# Shaping a nanobody against a DUF3024 protein

The target is a DUF3024 domain-containing protein from Bacteroidota.

Target sequence: MLNLAKEFKHIISSLKILKYVNERTLFTCKVIITFYNKSTLSVKEYRFANKERKYSFHWMDKNHKMIIRWDNAEHWKNISTFPHHKHIGKNVFPTTEITLEQVLIEIEKHINRPKN

Starting nanobody, numbered sequentially along the chain: QVQLQESGGGLVQAGGSLRLSCAASGGTSGINEMGWFRQAPGKEREFVAASNVVLGLTYYADSVRGRFTISRDNAKNTVYLEMNSLKPEDTAVYYCAASNRTEIRIGKPEDYRFWGQGTQVTVSS

Here is the predicted structure of the unmutated complex.
Amino acid sequence: MLNLAKEFKHIISSLKILKYVNERTLFTCKVIITFYNKSTLSVKEYRFANKERKYSFHWMDKNHKMIIRWDNAEHWKNISTFPHHKHIGKNVFPTTEITLEQVLIEIEKHINRPKN
Amino acid sequence: QVQLQESGGGLVQAGGSLRLSCAASGGTSGINEMGWFRQAPGKEREFVAASNVVLGLTYYADSVRGRFTISRDNAKNTVYLEMNSLKPEDTAVYYCAASNRTEIRIGKPEDYRFWGQGTQVTVSS
């Protein structure tokens, strides 16, 4: 399971567990995190016996419109960080492999950013 | 059913430290979250800290952040609360709580199905 060093209580209002399997050769996790500003993060993470990791972190506003999605689906072979990438609007950008903790830190920065 | 047993409460001087333990027994395989609430005389039960098994997230009430640390020993189905820099305002009965719900609102006692009997913590000035 993820070992998070930072507390996120002041931005997270609830958790919904859709699937959780933690076995010797298989890890599957599907969770929805709801934030105090009513945005949500769909967390999907898979770890397999061959040490392959697949993930999708899909951040949506209160109207379910995508803000940012981080994932490593192997659709964007020309990205310098392949297979790792992020989606903002209709565009795809490079990003290094990312953890749930790093995603939550980024979301916290956006939520707490002063308007202007 | 799930049974929760707290230990480690007592009397301590302000600025001191205590470590609470909560052991879960019975049908524990469905527990997704364990945590601590406290209740001072004449006040409502309030959230202190919680630990989520699935994501490994920890949560703290603002009044204890930076002073208290929650941790788990999953092999023993036990959660701990390390309380440092204790203040007289921390005096309360501390309750261990656990949830088997798939949807949990952070810090809402209604979402915790299982409760211990409580352990007294008294912080003297």
């Amino acid at each position: 399971m993820l070992n998070l060093a930072k507390e996120f209580k002041h931005i997270i209002s609830s958790l919904k567990i859709l699937k959780y399997v933690n076995e010797r050769t298989l890890f599957t996790c599907k969770v929805i995190i709801t934030f105090y500003n009513k945005s949500t993060l769909s967390v999907k993470e898979y770890r397999f016996a061959n040490k392959e990791r697949k993930y999708s972190f899909h951040w949506m506003d209160k109207n379910h419109k995508m803000i940012i999605r981080w994932d490593n689906a192997e659709h964007w072979k020309n990205i310098s960080t392949f297979p790792h990438h992020k989606h903002i609007g209709k565009n795809v950008f490079p990003t290094t492999e990312i953890t749930l903790e790093q995603v939550l830190i980024e979301i916290e920065k956006h939520i707490n950013r002063p308007k202007n | 059913q799930v049974q929760l047993q707290e230990s480690g409460g007592g009397l301590v001087q302000a600025g001191g430290s205590l470590r609470l333990s909560c052991a879960a027994s019975g049908g524990t395989s469905g527990i997704n979250e364990m945590g601590w609430f406290r209740q001072a005389p004449g006040k409502e039960r309030e959230f202190v800290a919680a630990s989520n098994v699935v994501l490994g997230l920890t949560y703290y009430a603002d009044s204890v952040r930076g002073r208290f640390t929650i941790s788990r020993d999953n092999a023993k189905n036990t959660v701990y609360l390390e309380m440092n820099s204790l203040k007289p305002e921390d005096t309360a009965v501390y309750y261990c709580a656990a949830s088997n719900r798939t949807e949990i609102r952070i810090g809402k006692p209604e979402d915790y199905r299982f409760w211990g009997q409580g352990t007294q913590v008294t912080v003297s000035s």

All structures here are computed, as is every verdict on whether a swap helps, harms or preserves binding; nothing is measured.

## CDR2 and neighboring CDR1

What happens when the nanobody takes T58S and Y59R together in CDR2? This mutant is far less likely to bind, by the model. Originally Thr58 only grazes the target, while Tyr59 rests against the target's Lys9 and Ile12. The mutant has no reliable pose. Arginine may be repelled by that lysine, but the two swaps cannot be judged separately, and the starting design remains the template.

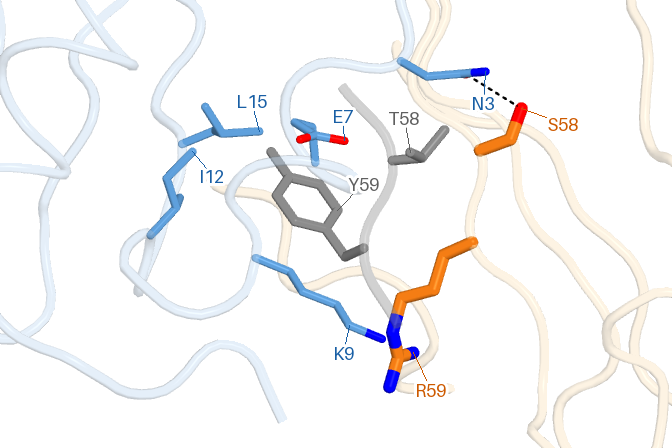
T58S and Y59R near the target's Glu7, Lys9 and Ile12, with old side chains gray, new ones orange and target residues blue. Each close-up shows one of several predicted models, with close polar atoms joined by dashes; the text goes by what most predictions agree on, which may be fewer bonds.

What about V54P, in the same loop? It is predicted to bind more tightly, and becomes the template. Proline lies against the target's Ile17 and Tyr20 just as valine does, and the binder's Leu55 even lets go of target Leu15. The contacts offer no explanation, but proline restricts the backbone and may hold the loop in a useful shape.

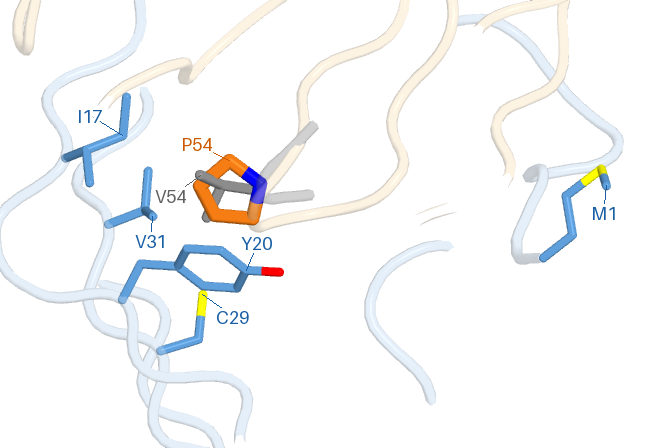
V54P with the target's Ile17, Tyr20, Cys29 and Val31.

Suppose we add V53E and Y59F, also in CDR2? The pair is predicted to stabilize the complex, and both are carried forward. Glu53 keeps valine's contact with target Tyr20 and adds a hydrogen bond to it. Phe59 reaches target Ile12 as well as Lys9. The pose shifts: the binder's Leu55 gains target Leu15 and Val43, and its Leu57 gains target Leu100, while its Arg65 loses a salt bridge to target Glu7. Broader hydrophobic packing plausibly helps, though neither swap can claim the credit alone.

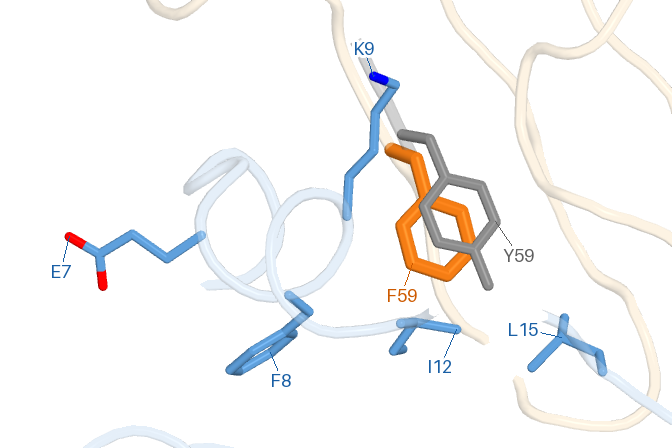
Y59F with the target's Lys9, Ile12 and Leu15.

How does N32Y fare in CDR1? Predicted binding is about the same. Asn32 touches target Ile17, and tyrosine extends to target Tyr20 too. Elsewhere the binder's Tyr60 picks up target Ala5 while its Leu55 loses target Val43, so gains and losses may cancel. The template keeps Asn32.

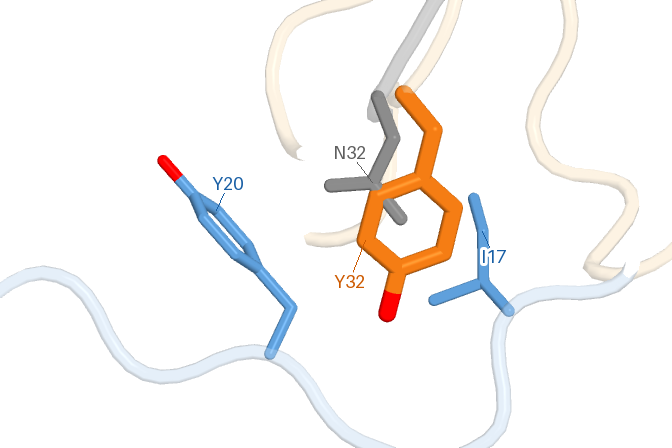
N32Y with the target's Ile17 and Tyr20.

And T58L on its own? This mutant is expected to be a much weaker binder, and is dropped. Thr58 has no consistent contact with the target, yet with leucine the model finds no dependable pose. No lost contact of the threonine accounts for this.

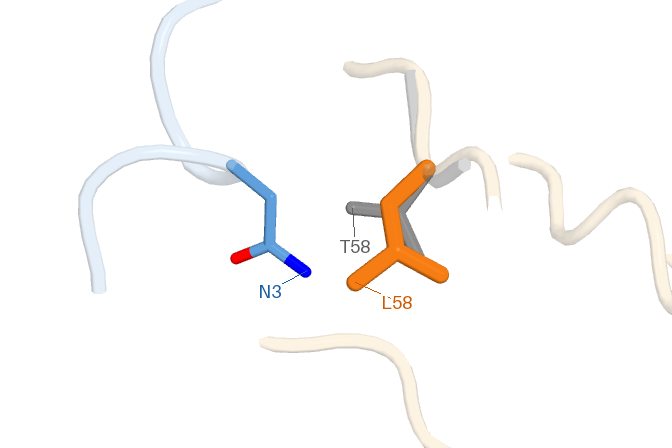
T58L, laid onto the template's pose, near the target's Asn3.

What if P54G comes with T58Y? The mutant is far less likely to bind, by the model, and again has no trustworthy pose. Glycine removes the ring that rests on target Ile17 and Tyr20 and probably loosens the loop, while tyrosine adds bulk where Thr58 makes no regular contact. Either could be responsible, and neither is kept.

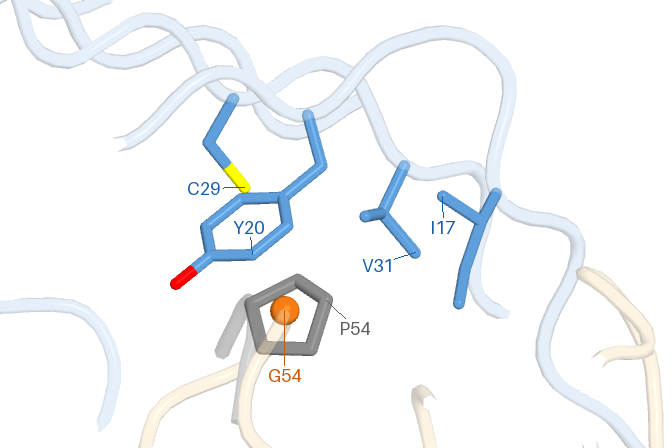
P54G, laid onto the template's pose, with the target's Ile17 and Tyr20.

## The CDR3 strand

What does I104W do in CDR3? It is predicted to destabilize the complex. Ile104 forms a backbone-to-backbone hydrogen bond with Leu15, on a target strand. Tryptophan preserves that bond and adds side-chain packing on target Leu15 and Ile17, but the binder's Asn52 loses its contact with Leu15. The large ring may be crowding a neighbor out, so Ile104 stays.

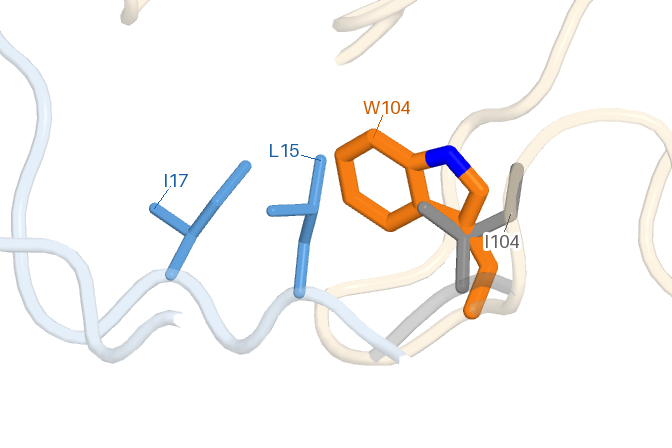
I104W with the target's Leu15 and Ile17.

## Around the target's Leu15, Ile17 and Tyr20

What if E53V and P54V restore both original valines in CDR2? The mutant is predicted to bind much more weakly. Val54 still meets target Ile17 and Tyr20, but Val53 cannot make glutamate's hydrogen bond and hardly reaches Tyr20. The binder's Leu55 and Leu57 lose target Val43 and Leu100, respectively. Its Arg65 salt bridge and an Ile106 backbone bond to target Ser13 return, apparently without compensating. The template stands.

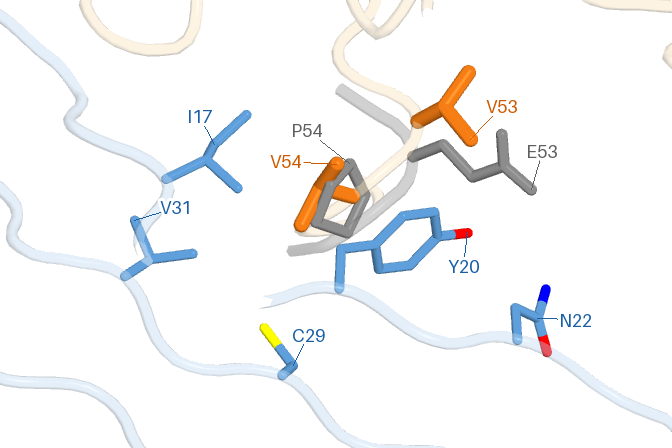
E53V and P54V with the target's Ile17, Tyr20 and Asn22.

Now, what of N52F in CDR2? This mutant is expected to be a stronger binder, and takes over as the template. Asn52 touches only target Leu15, whereas phenylalanine spans Leu15, Ile17 and Val31, although the binder's Leu55 gives up Leu15. These target side chains are all nonpolar, so a ring probably suits them better than an amide that needs hydrogen-bond partners.

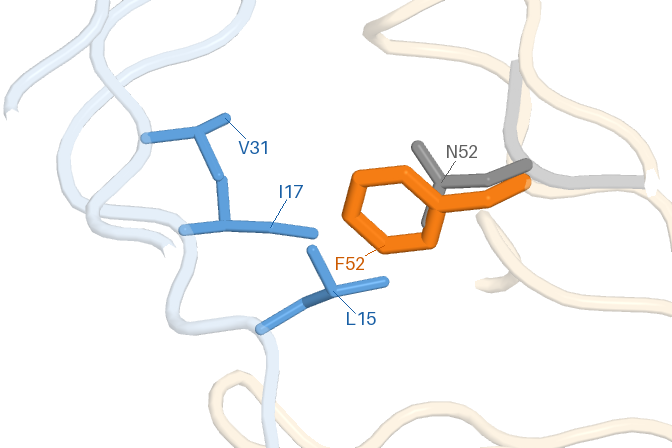
N52F with the target's Leu15, Ile17 and Val31.

How about another phenylalanine, through E33F in CDR1? The model makes this mutant less likely to bind. Glu33 has no lasting target contact, and Phe33 reaches target Leu15. The binder's Leu55 and Ile106 also gain contacts, but Pro54 loses target Ile17, Leu55 loses target Ile33, and Glu103 loses its hydrogen bond to target Ser14. The ring seems to disturb an already occupied patch, and is not kept.

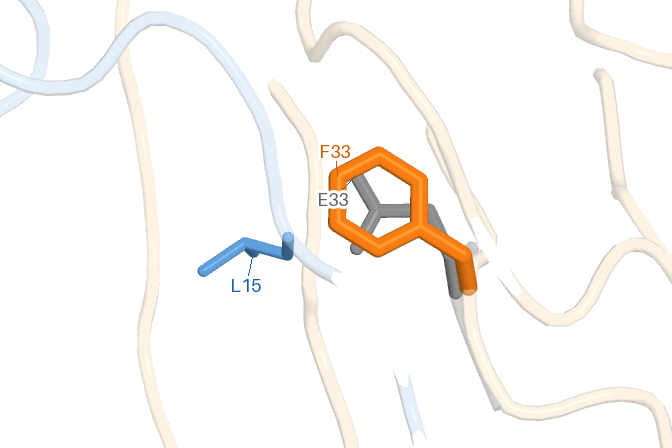
E33F with the target's Leu15.

What does T58L do with Phe52 in place? This time predicted binding is essentially unchanged. Threonine and leucine both just brush target Glu7, and the binder's Arg65 slips off that residue. Perhaps the present interface tolerates a disturbance the earlier one could not. A swap's effect can depend on its background. Thr58 stays.

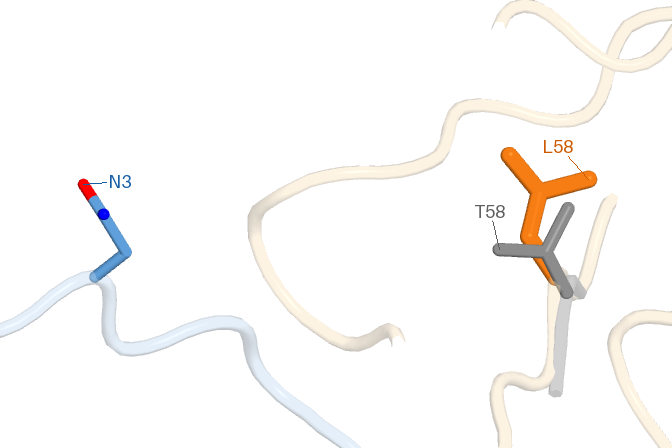
T58L near the target's Asn3.

And P54V alone, with Glu53 left in place? It is predicted to destabilize the complex greatly. Valine touches the same target Ile17 and Tyr20 as proline, but its neighbors suffer: Phe52 loses target Val31, and Glu53 loses both its packing and its hydrogen bond with Tyr20. The binder's Ile106 regains its backbone bond to target Ser13. The losses suggest that proline positions the residues around it, and the template retains it.

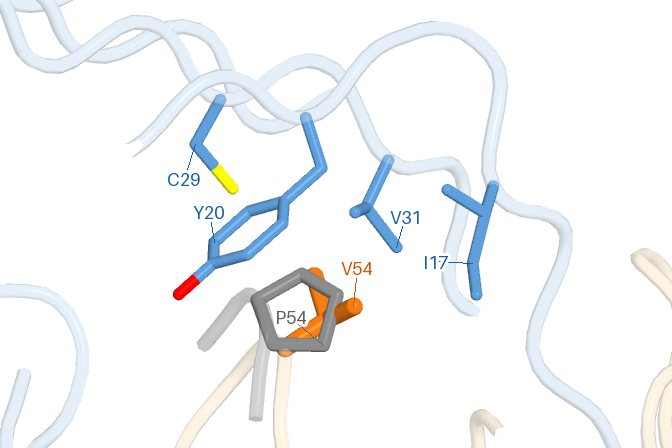
P54V with the target's Ile17, Tyr20 and Val31.

## CDR1 and the far end of CDR2

How does N32Y behave on this template? It is expected to bind about as well. Asn32 now touches both Ile17 and Tyr20 of the target, and tyrosine does the same. The larger side chain finds no new partner and is not adopted.

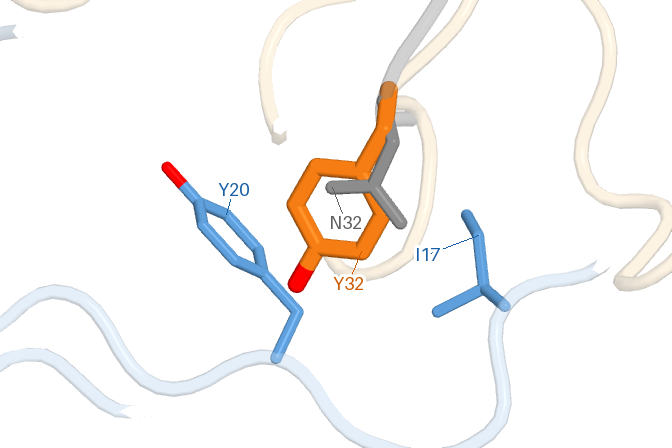
N32Y with the target's Ile17 and Tyr20.

What happens when E33F and T58L are combined? The mutant is predicted to bind more weakly, and is set aside. Leu58 loses threonine's faint touch on target Glu7. Phe33 again reaches target Leu15, with the same losses at the binder's Pro54, Leu55 and Glu103. Since T58L alone is neutral on this template and E33F alone is unfavorable, Phe33 is the likely cause.

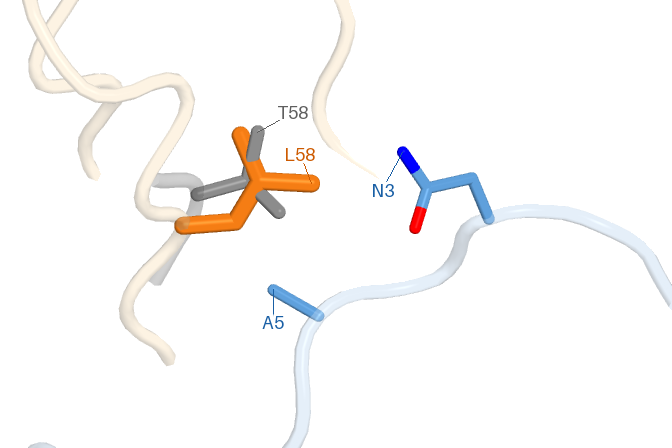
T58L near the target's Asn3 and Ala5.

What about F59H in CDR2? By the model, it is about as likely to bind. Phe59 covers the target's Lys9, Ile12 and Leu15, while histidine holds only Lys9. The binder's Leu57 takes up contact with Leu15, which may offset the loss. The template keeps Phe59.

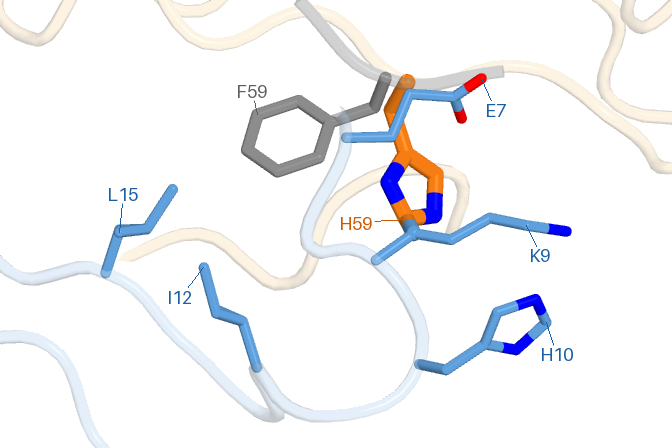
F59H with the target's Lys9, Ile12 and Leu15.

Does S29F in CDR1 change anything? Predicted binding holds roughly steady. Neither serine nor phenylalanine makes a persistent contact here, so the ring has no target surface to cover, and Ser29 remains.

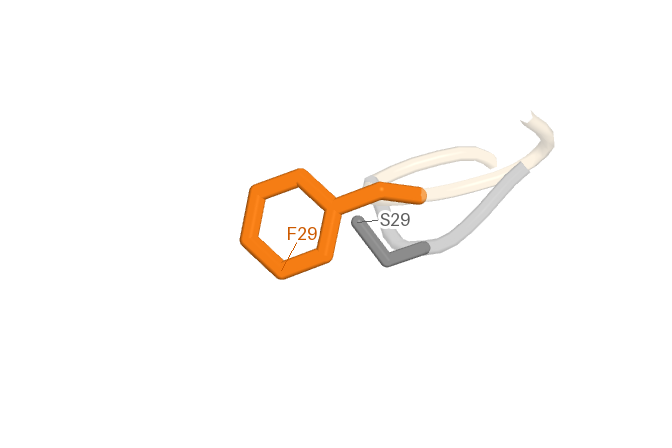
S29F, with no target residue close enough to be drawn.

## What the target wants

The best design carries N52F, V53E, V54P and Y59F, all in CDR2. It has a confidently modelled interface and is predicted to bind much more tightly than the starting nanobody.

Its sequence: QVQLQESGGGLVQAGGSLRLSCAASGGTSGINEMGWFRQAPGKEREFVAASFEPLGLTFYADSVRGRFTISRDNAKNTVYLEMNSLKPEDTAVYYCAASNRTEIRIGKPEDYRFWGQGTQVTVSS

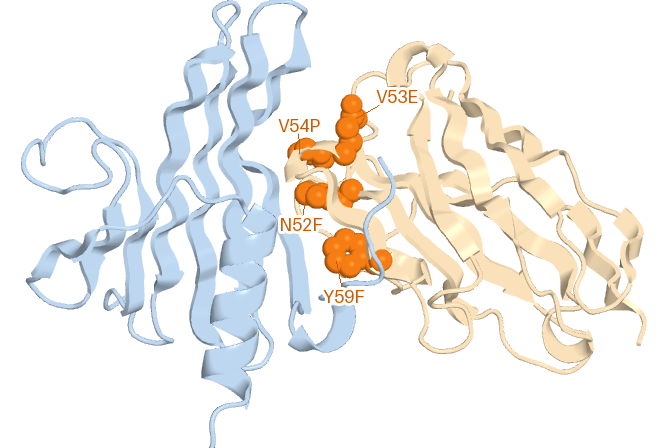
The whole final complex, with the target pale blue, the binder pale orange and side chains that differ from the start as orange spheres.

The predictions favor a well-shaped, largely hydrophobic CDR2. They prefer an aromatic ring at binder position 52, over the target's Leu15, Ile17 and Val31, and proline at 54, against its Ile17 and Tyr20. Glu53 supplies a hydrogen bond to that tyrosine, though its contribution is never isolated. The binder's Leu55 and Leu57 cover the nonpolar surface running from target Val31 to Leu100 and Leu104. Position 59, beside target Lys9, accepts phenylalanine or histidine. In CDR3, Thr102 and Ile104 pair backbones with the target strand at Ile17 and Leu15, while Glu103 hydrogen-bonds to target Ser14.

The predictions disfavor valine at binder position 54 and bulky rings at 33 or 104, which add contacts at their neighbors' expense. Rings at 29 and 32 bring no predicted gain. Thr58 is safest left alone, since replacing it is at best neutral despite its scant contact with the target.